A binder for this site on the CggR N-terminal DNA binding domain-containing protein from Euryarchaeota faced a mixed chemical problem. Exposed aromatic and aliphatic side chains lay among arginines, lysines and glutamates, so covering the greasy surface also meant accommodating charges that are costly to take out of water.

The target sequence: MIKGKNYKWKNSITKGIYREIEIIDRHIKVLKEIIVSEPIGIKRLSKNLGLSFYMTRYSLSVLEKKGLIKPSPSGAITTEKTKVFMQEVGEDLDKVIEEIQSIRRDLP

The starting minibinder, 86 residues long: NESELTEAEREELRQYVEIAKSRIEDLKENPTANPKLTEFIIEQLEEMIQGAKEDPEEALPIMRGIGPDKSDLEFDSKYFNPKDDQ

In silico complex, binder last:
């Protein structure tokens, strides 16, 4: 699924918002793939998601710093924090959706 | 332009690219004890260089975050599984 890659953005403000959404989406997709495939190494993770190695490594570093994954002899595994994180990020995203909808309502 | 980096950001990205190129040369001369890990790190650095060319706005925050210079070996060895390759 290609989110917004084919859309021609009309200005840099909204394109910038979408770029941040792309980053979050990548981190969540990486975490979800680890959930379903753990333990999993970085090369197979990249192949399964169609991501470059360096993009995958970036997401792994972010997820590790947040305590959501840890290494094992056979690759990345999730921690006990991952299930709570998935619920909490969903709640935060619901709030972001509400704020975006409010902004949209104030425009023609 | 809003879709483009500032001149300072372009210079920063150029410096990361030069570090990545230097790292590739260093790894070819001084590979790790694990040749599959060495190959993987070189491929990743090559992807960073190409990504900086194709989409600098996406590449810059990533290269700031992971850095092309030194922590790669420690991090990559933790998450690298040589059996994933074949």
């Amino acid at each position: 699924m290609i989110k917004g890659k084919n859309y021609k953005w009309k200005n840099s403000i909204t394109k910038g918002i979408y770029r941040e959404i792309e980053i979050i989406d990548r981190h969540i997709k990486v975490l979800k793939e680890i959930i379903v495939s753990e333990p999993i190494g970085i090369k197979r993770l990249s192949k399964n998601l169609g991501l470059s190695f360096y993009m995958t490594r970036y997401s792994l570093s972010v997820l590790e710093k947040k305590g959501l994954i840890k290494p094992s002899p056979s690759g990345a595994i999730t921690t006990e924090k991952t299930k709570v994180f998935m619920q909490e990020v969903g709640e935060d995203l619901d709030k972001v959706i509400e704020e975006i909808q409010s902004i949209r309502r104030d425009l023609p | 332009n809003e879709s483009e980096l500032t001149e300072a950001e372009r210079e920063e990205l150029r410096q990361y690219v030069e570090i990545a190129k230097s790292r590739i040369e260093d790894l070819k001369e001084n590979p790790t004890a694990n040749p599959k890990l060495t190959e993987f790190i070189i491929e990743q650095l090559e992807e960073m260089i190409q990504g900086a060319k194709e989409d600098p706005e996406e590449a810059l925050p990533i290269m700031r975050g992971i850095g092309p210079d030194k922590s790669d070996l420690e991090f990559d060895s933790k998450y690298f599984n040589p059996k994933d390759d074949q």

All structures and outcomes here were computed, and none was checked by experiment.

In the starting model, the binder's second helix laid F40, Q44, E47 and M48 over the region of target F53 and Y54, while its third helix brought I62 and I66 against target Y54 and Y58. The fourth helix contributed F75 and Y79, and acidic binder residues met basic target residues around the edges. Each variant was made from the incumbent, the best design so far, and compared with it. Mutated positions always refer to the binder.

The first variant combined F to I at position 40 with E to P at position 57, and the modelled interface deteriorated sharply. F40 had rested against target I42, K43 and F53, and E57, in the third helix, had formed a salt bridge with target R19. The variant could not be placed reliably, so there were no new contacts to inspect. The lost ring, the lost charge or proline's backbone constraints could each have contributed.

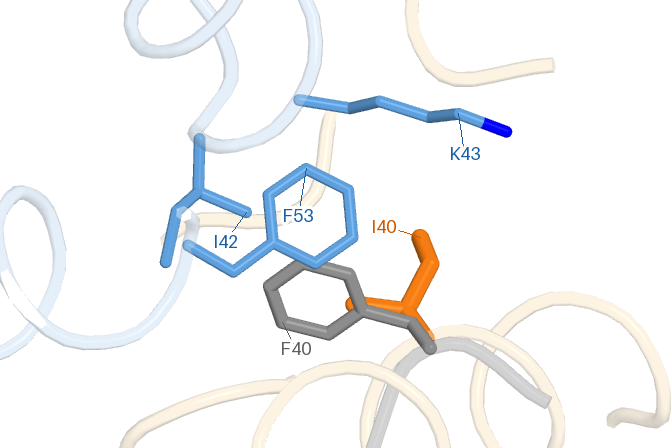
F to I at position 40 beside target I42, K43 and F53, with the old side chain in gray, the new one in orange and target residues in blue. Each close-up shows one of several predicted models, with close polar atoms joined by dashes; only those that persist from model to model count as bonds in the text.

E to P at position 58 was also far inferior by the score. This third-helix glutamate had paired with target R26 and touched M55, although it sat near the like charge of target E22. Again no trustworthy pose emerged. Proline cannot form that salt bridge and lacks the amide hydrogen used in helical hydrogen bonding, so it may have disturbed both the contact and the helix.

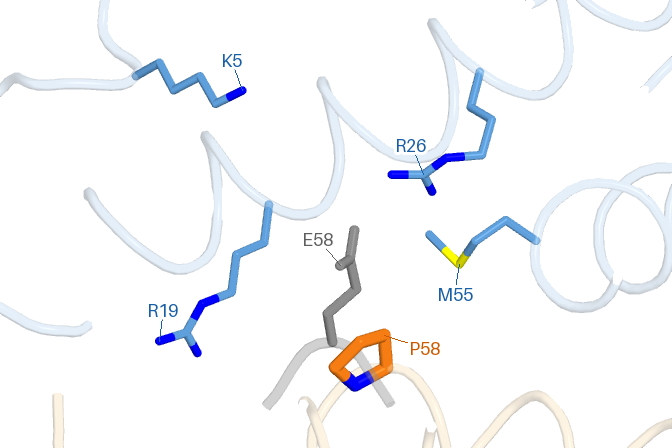
E to P at position 58, with target K5, R19, R26 and M55.

With E to D at position 2, predicted affinity stayed about level. Neither acid made a lasting contact with the target from this N-terminal loop, and the starting design remained the incumbent.

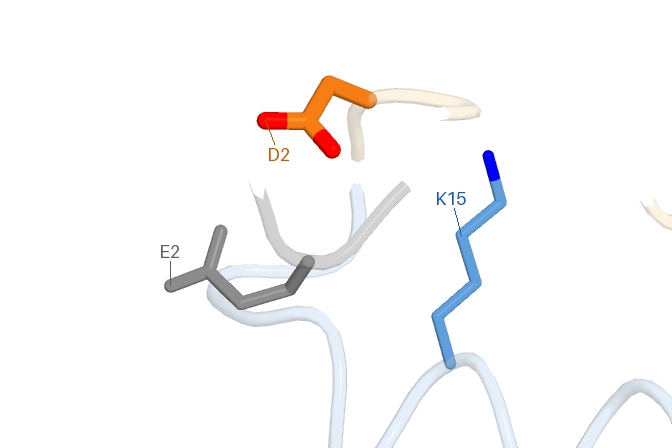
E to D at position 2, with the old binder overlaid on the new pose and target K15 drawn.

Pairing E to T at position 2 with F to M at position 40 made predicted affinity fall. Position 2 still had no steady partner. M40 kept the contacts with target I42 and F53 but not with K43, and binder F80 lost its contact with that lysine too. A flat ring may fill this spot better than a flexible thioether, although the mutation at position 40 was not tested alone.

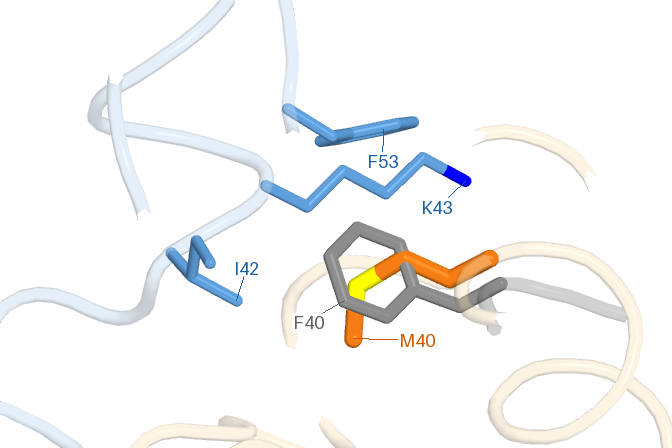
F to M at position 40, with target I42, K43 and F53.

K to R at position 83 left the modelled interface about as it was. Both side chains only grazed target R44 from the C-terminal loop. A hydrogen bond appeared between binder Q44 and target R57, but it brought no clear benefit and the mutation was not kept.

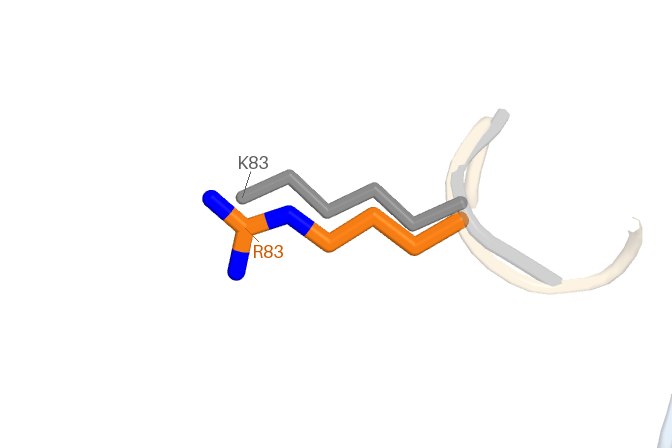
K to R at position 83, with no target residue near enough to draw.

The next variant carried G to Y at position 65, and the modelled interface improved. Glycine, in the third helix, had scarcely reached target Y58, whereas tyrosine lay against target Y58, S61 and V62. The likely explanation was that the ring covered surface that glycine had left open, and replacing a glycine may also have steadied the helix. This variant became the incumbent.

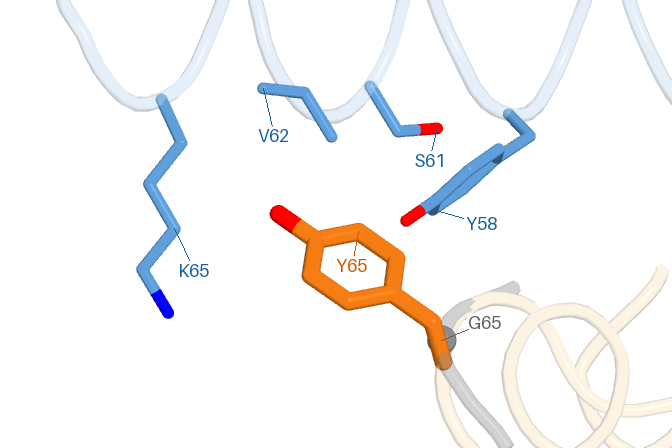
G to Y at position 65, with target Y58, S61, V62 and K65.

D to E at position 85 made no real difference to predicted affinity and was set aside. The longer loop residue preserved the salt bridge with target K43 and added some close contact with it, suggesting that either acid could serve here.

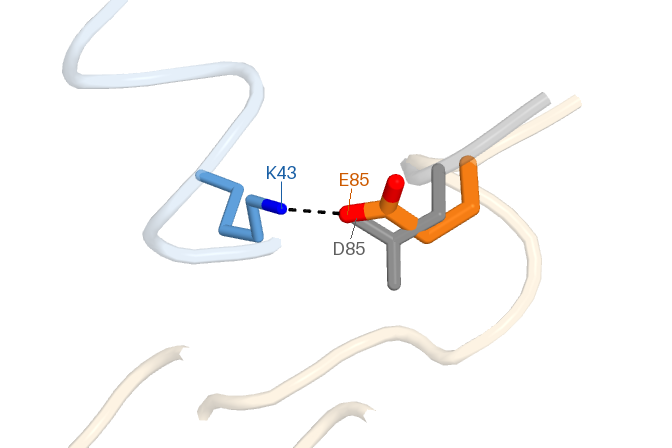
D to E at position 85, with target K43.

Changing E to D at position 4 gave a variant comparable to the incumbent by the score. The glutamate had no persistent contact in this model, and the aspartate merely brushed target S12, so the loop gained little. E4 stayed.

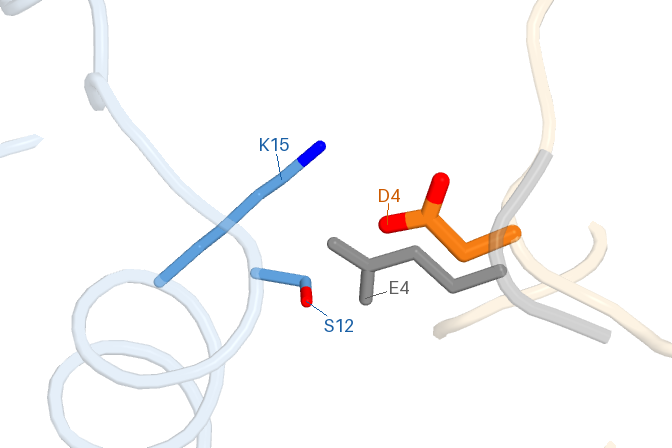
E to D at position 4, with target S12 and K15.

After I to L at position 41, the modelled interface was essentially unchanged in quality. Neither isomer engaged the target steadily from this second-helix position. Binder E58 picked up a salt bridge with target K5, but that did not displace the incumbent.

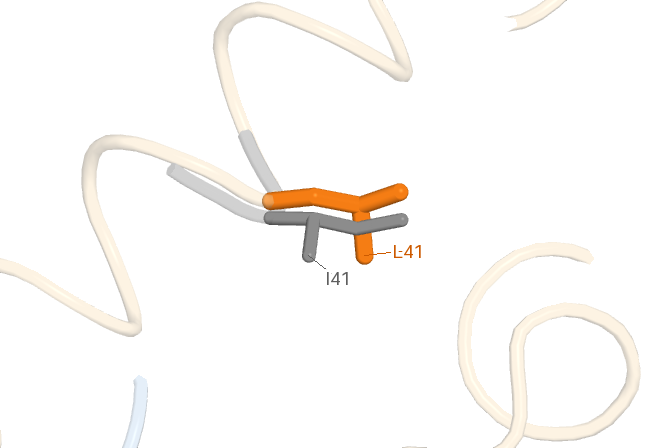
I to L at position 41, with no target residue within drawing range.

E to D at position 58 together with F to Y at position 80 left predicted affinity roughly where it had been. D58 retained the salt bridge with target R26 and the proximity to E22, but gave up the contact with M55. In the C-terminal loop, Y80 leaned on target K43 as phenylalanine had, and elsewhere binder E57 made additional contact with target R19. Both conservative mutations seemed tolerated, though small opposing effects could have cancelled. Neither was carried forward.

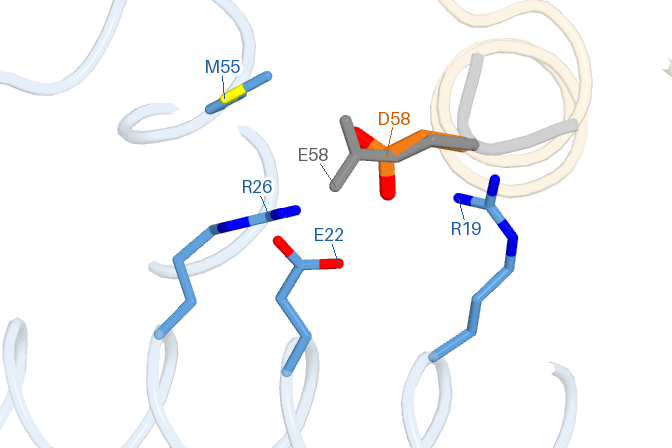
E to D at position 58, with target R19, E22, R26 and M55.

Q to M at position 44 raised predicted affinity. Both residues sat in the second helix against target F53, Y54 and R57, so the neighbours stayed the same while the chemistry changed. A partly buried amide needs hydrogen bonds to repay its loss of water, and methionine probably suited the aromatic rings and the arginine's aliphatic stem better. The bridge from binder E58 to target K5 also appeared, but it had accompanied a neutral result earlier, making it a weaker explanation. M44 joined Y65 in the incumbent.

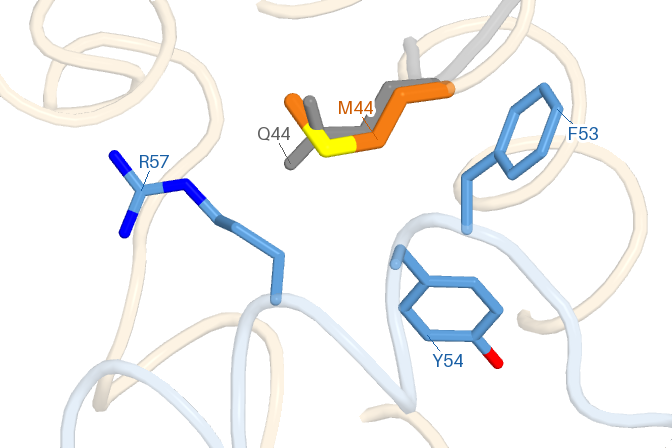
Q to M at position 44, with target F53, Y54 and R57.

A variant with E to K at position 4 and M to A at position 44 was inferior by the score. E4 had touched target S12 in the incumbent's model, while K4 found no stable partner. A44 only skimmed target F53 and Y54 and no longer reached R57. Elsewhere, binder I62 gained contact with target M55, and binder E58 lost its bridge to target K5. Poorer coverage of the aromatic patch was a plausible cause, but the charge reversal could not be excluded.

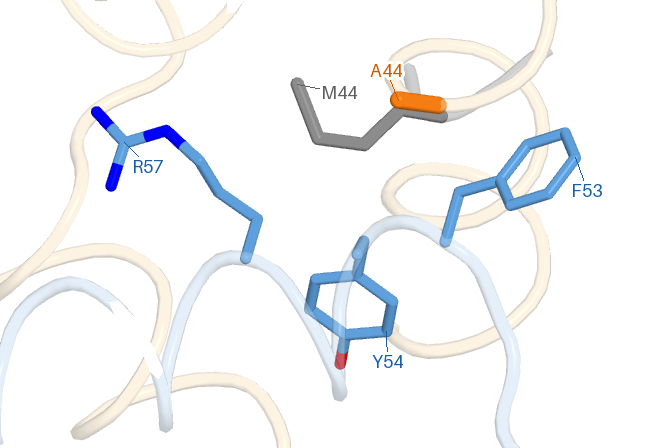
M to A at position 44, with target F53, Y54 and R57.

Predicted affinity fell steeply with Y to N at position 79. This fourth-helix tyrosine had nestled among target L60, E64, I69, K70, P71 and A76, hydrogen bonding to E64 and making a backbone-to-backbone hydrogen bond with target I42. With asparagine, no dependable binding arrangement was found. A short polar side chain presumably could not fill that space, and the ring may also have held the backbone in position for its own hydrogen bond.

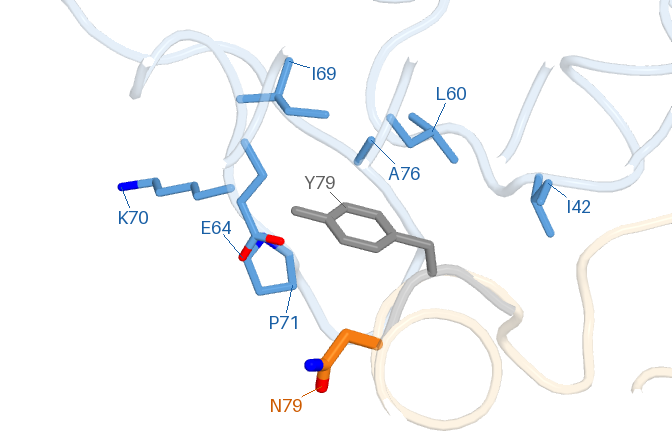
Y to N at position 79, with target I42, L60, E64, I69, K70, P71 and A76.

D to Q at position 55 was about even with the incumbent by the score and was not adopted. The loop aspartate's salt bridge with target R19 gave way to a glancing contact with target M55, and binder E58 no longer sat close to target E22. Either that bridge was worth little, or relief of the repulsion offset its loss.

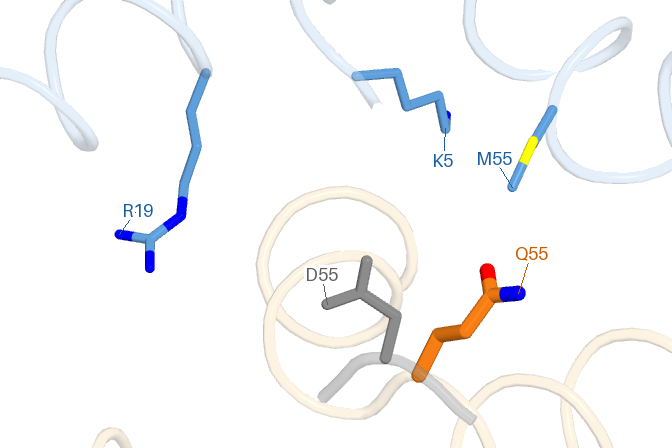
D to Q at position 55, with target K5, R19 and M55.

When D to N at position 72 was combined with K to A at position 78, the modelled interface improved. Both positions lay in the fourth helix. D72 had hardly touched target R57, whereas N72 settled against it and formed a hydrogen bond. A78 kept the contact with target P71 but surrendered the lysine's salt bridge with E64. Binder I62 also gained contact with target M55, and the bridge from binder E58 to target K5 disappeared. A better fit at target R57 or alanine's preference for helices might have explained the gain, but neither mutation was isolated. Both entered the incumbent.

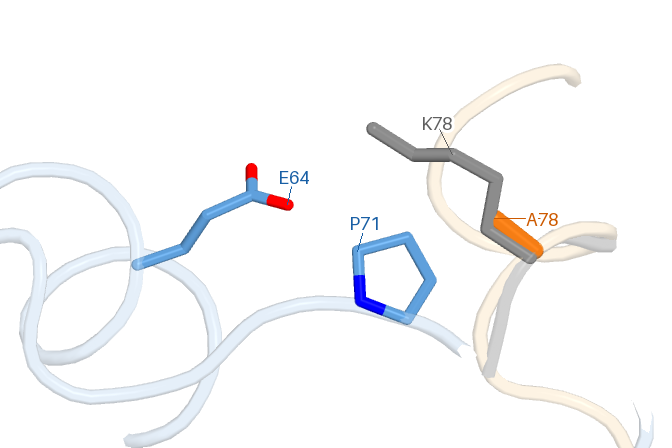
K to A at position 78, with target E64 and P71.

On this new background, E to D at position 4 again left predicted affinity essentially unmoved. Neither residue held a steady contact with the target, and the glutamate was retained.

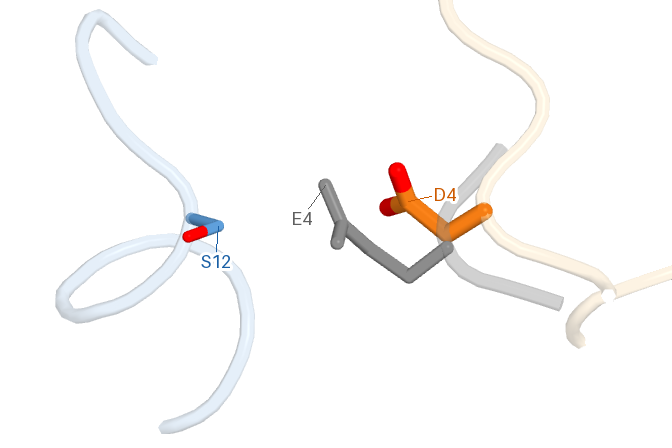
E to D at position 4, with target S12.

P to I at position 61 produced no appreciable change by the score. The third-helix proline had made no consistent target contact, and isoleucine reached only the fringes of target R19, I23 and Y58, apparently too lightly to matter. The incumbent stood.

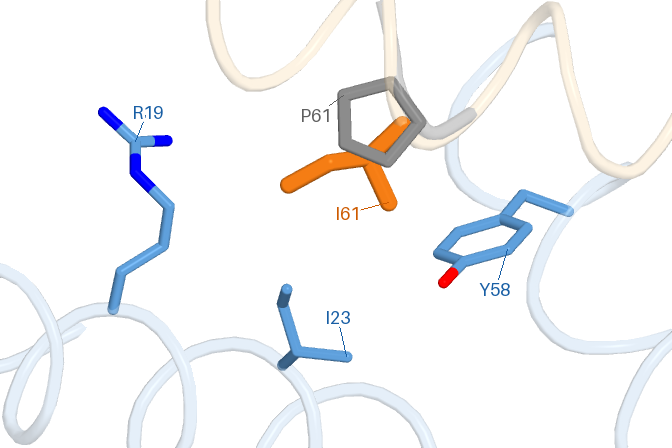
P to I at position 61, with target R19, I23 and Y58.

The best design overall carried Q to M at position 44, G to Y at position 65, D to N at position 72 and K to A at position 78. It was far superior to the start by the score, and its interface was predicted with confidence.

Its sequence: NESELTEAEREELRQYVEIAKSRIEDLKENPTANPKLTEFIIEMLEEMIQGAKEDPEEALPIMRYIGPDKSNLEFDSAYFNPKDDQ

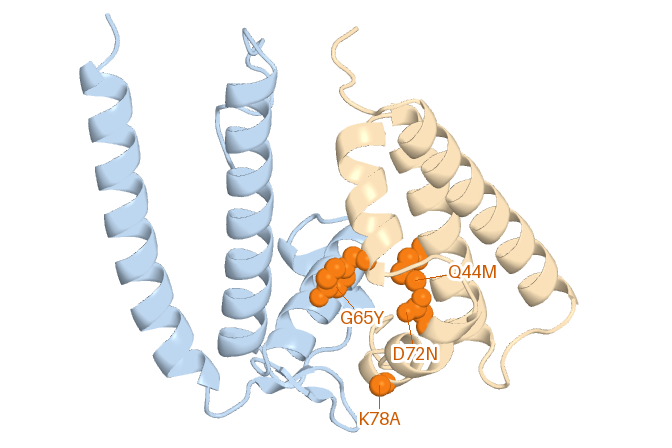
The whole final complex, with the target in pale blue, the binder in pale orange and side chains that differ from the start as orange spheres.

Taken together, the predictions favored substantial nonpolar or aromatic side chains over the target's exposed rings. The cleanest evidence came from single mutations: methionine at binder position 44 against target F53, Y54 and R57, and tyrosine at position 65 against target Y58, S61 and V62. They also favored keeping tyrosine at position 79, where it combined a snug fit with a hydrogen bond to target E64. Phenylalanine at position 40 looked worth preserving, and asparagine at 72 with alanine at 78 was favored as a pair, though both conclusions rested on double mutations. Binder E47, M48, I62, I66, F75 and D76 also lined the interface but were never varied.

Around the edges, the best model kept acidic side chains facing target R19, R26 and K43, yet individual salt bridges were a poor guide to predicted affinity, and conservative swaps near either terminus achieved little. The predictions argued against proline at position 58, against a small polar residue at position 79 and, less directly, against trimming the side chains at positions 40 and 44 that covered target F53.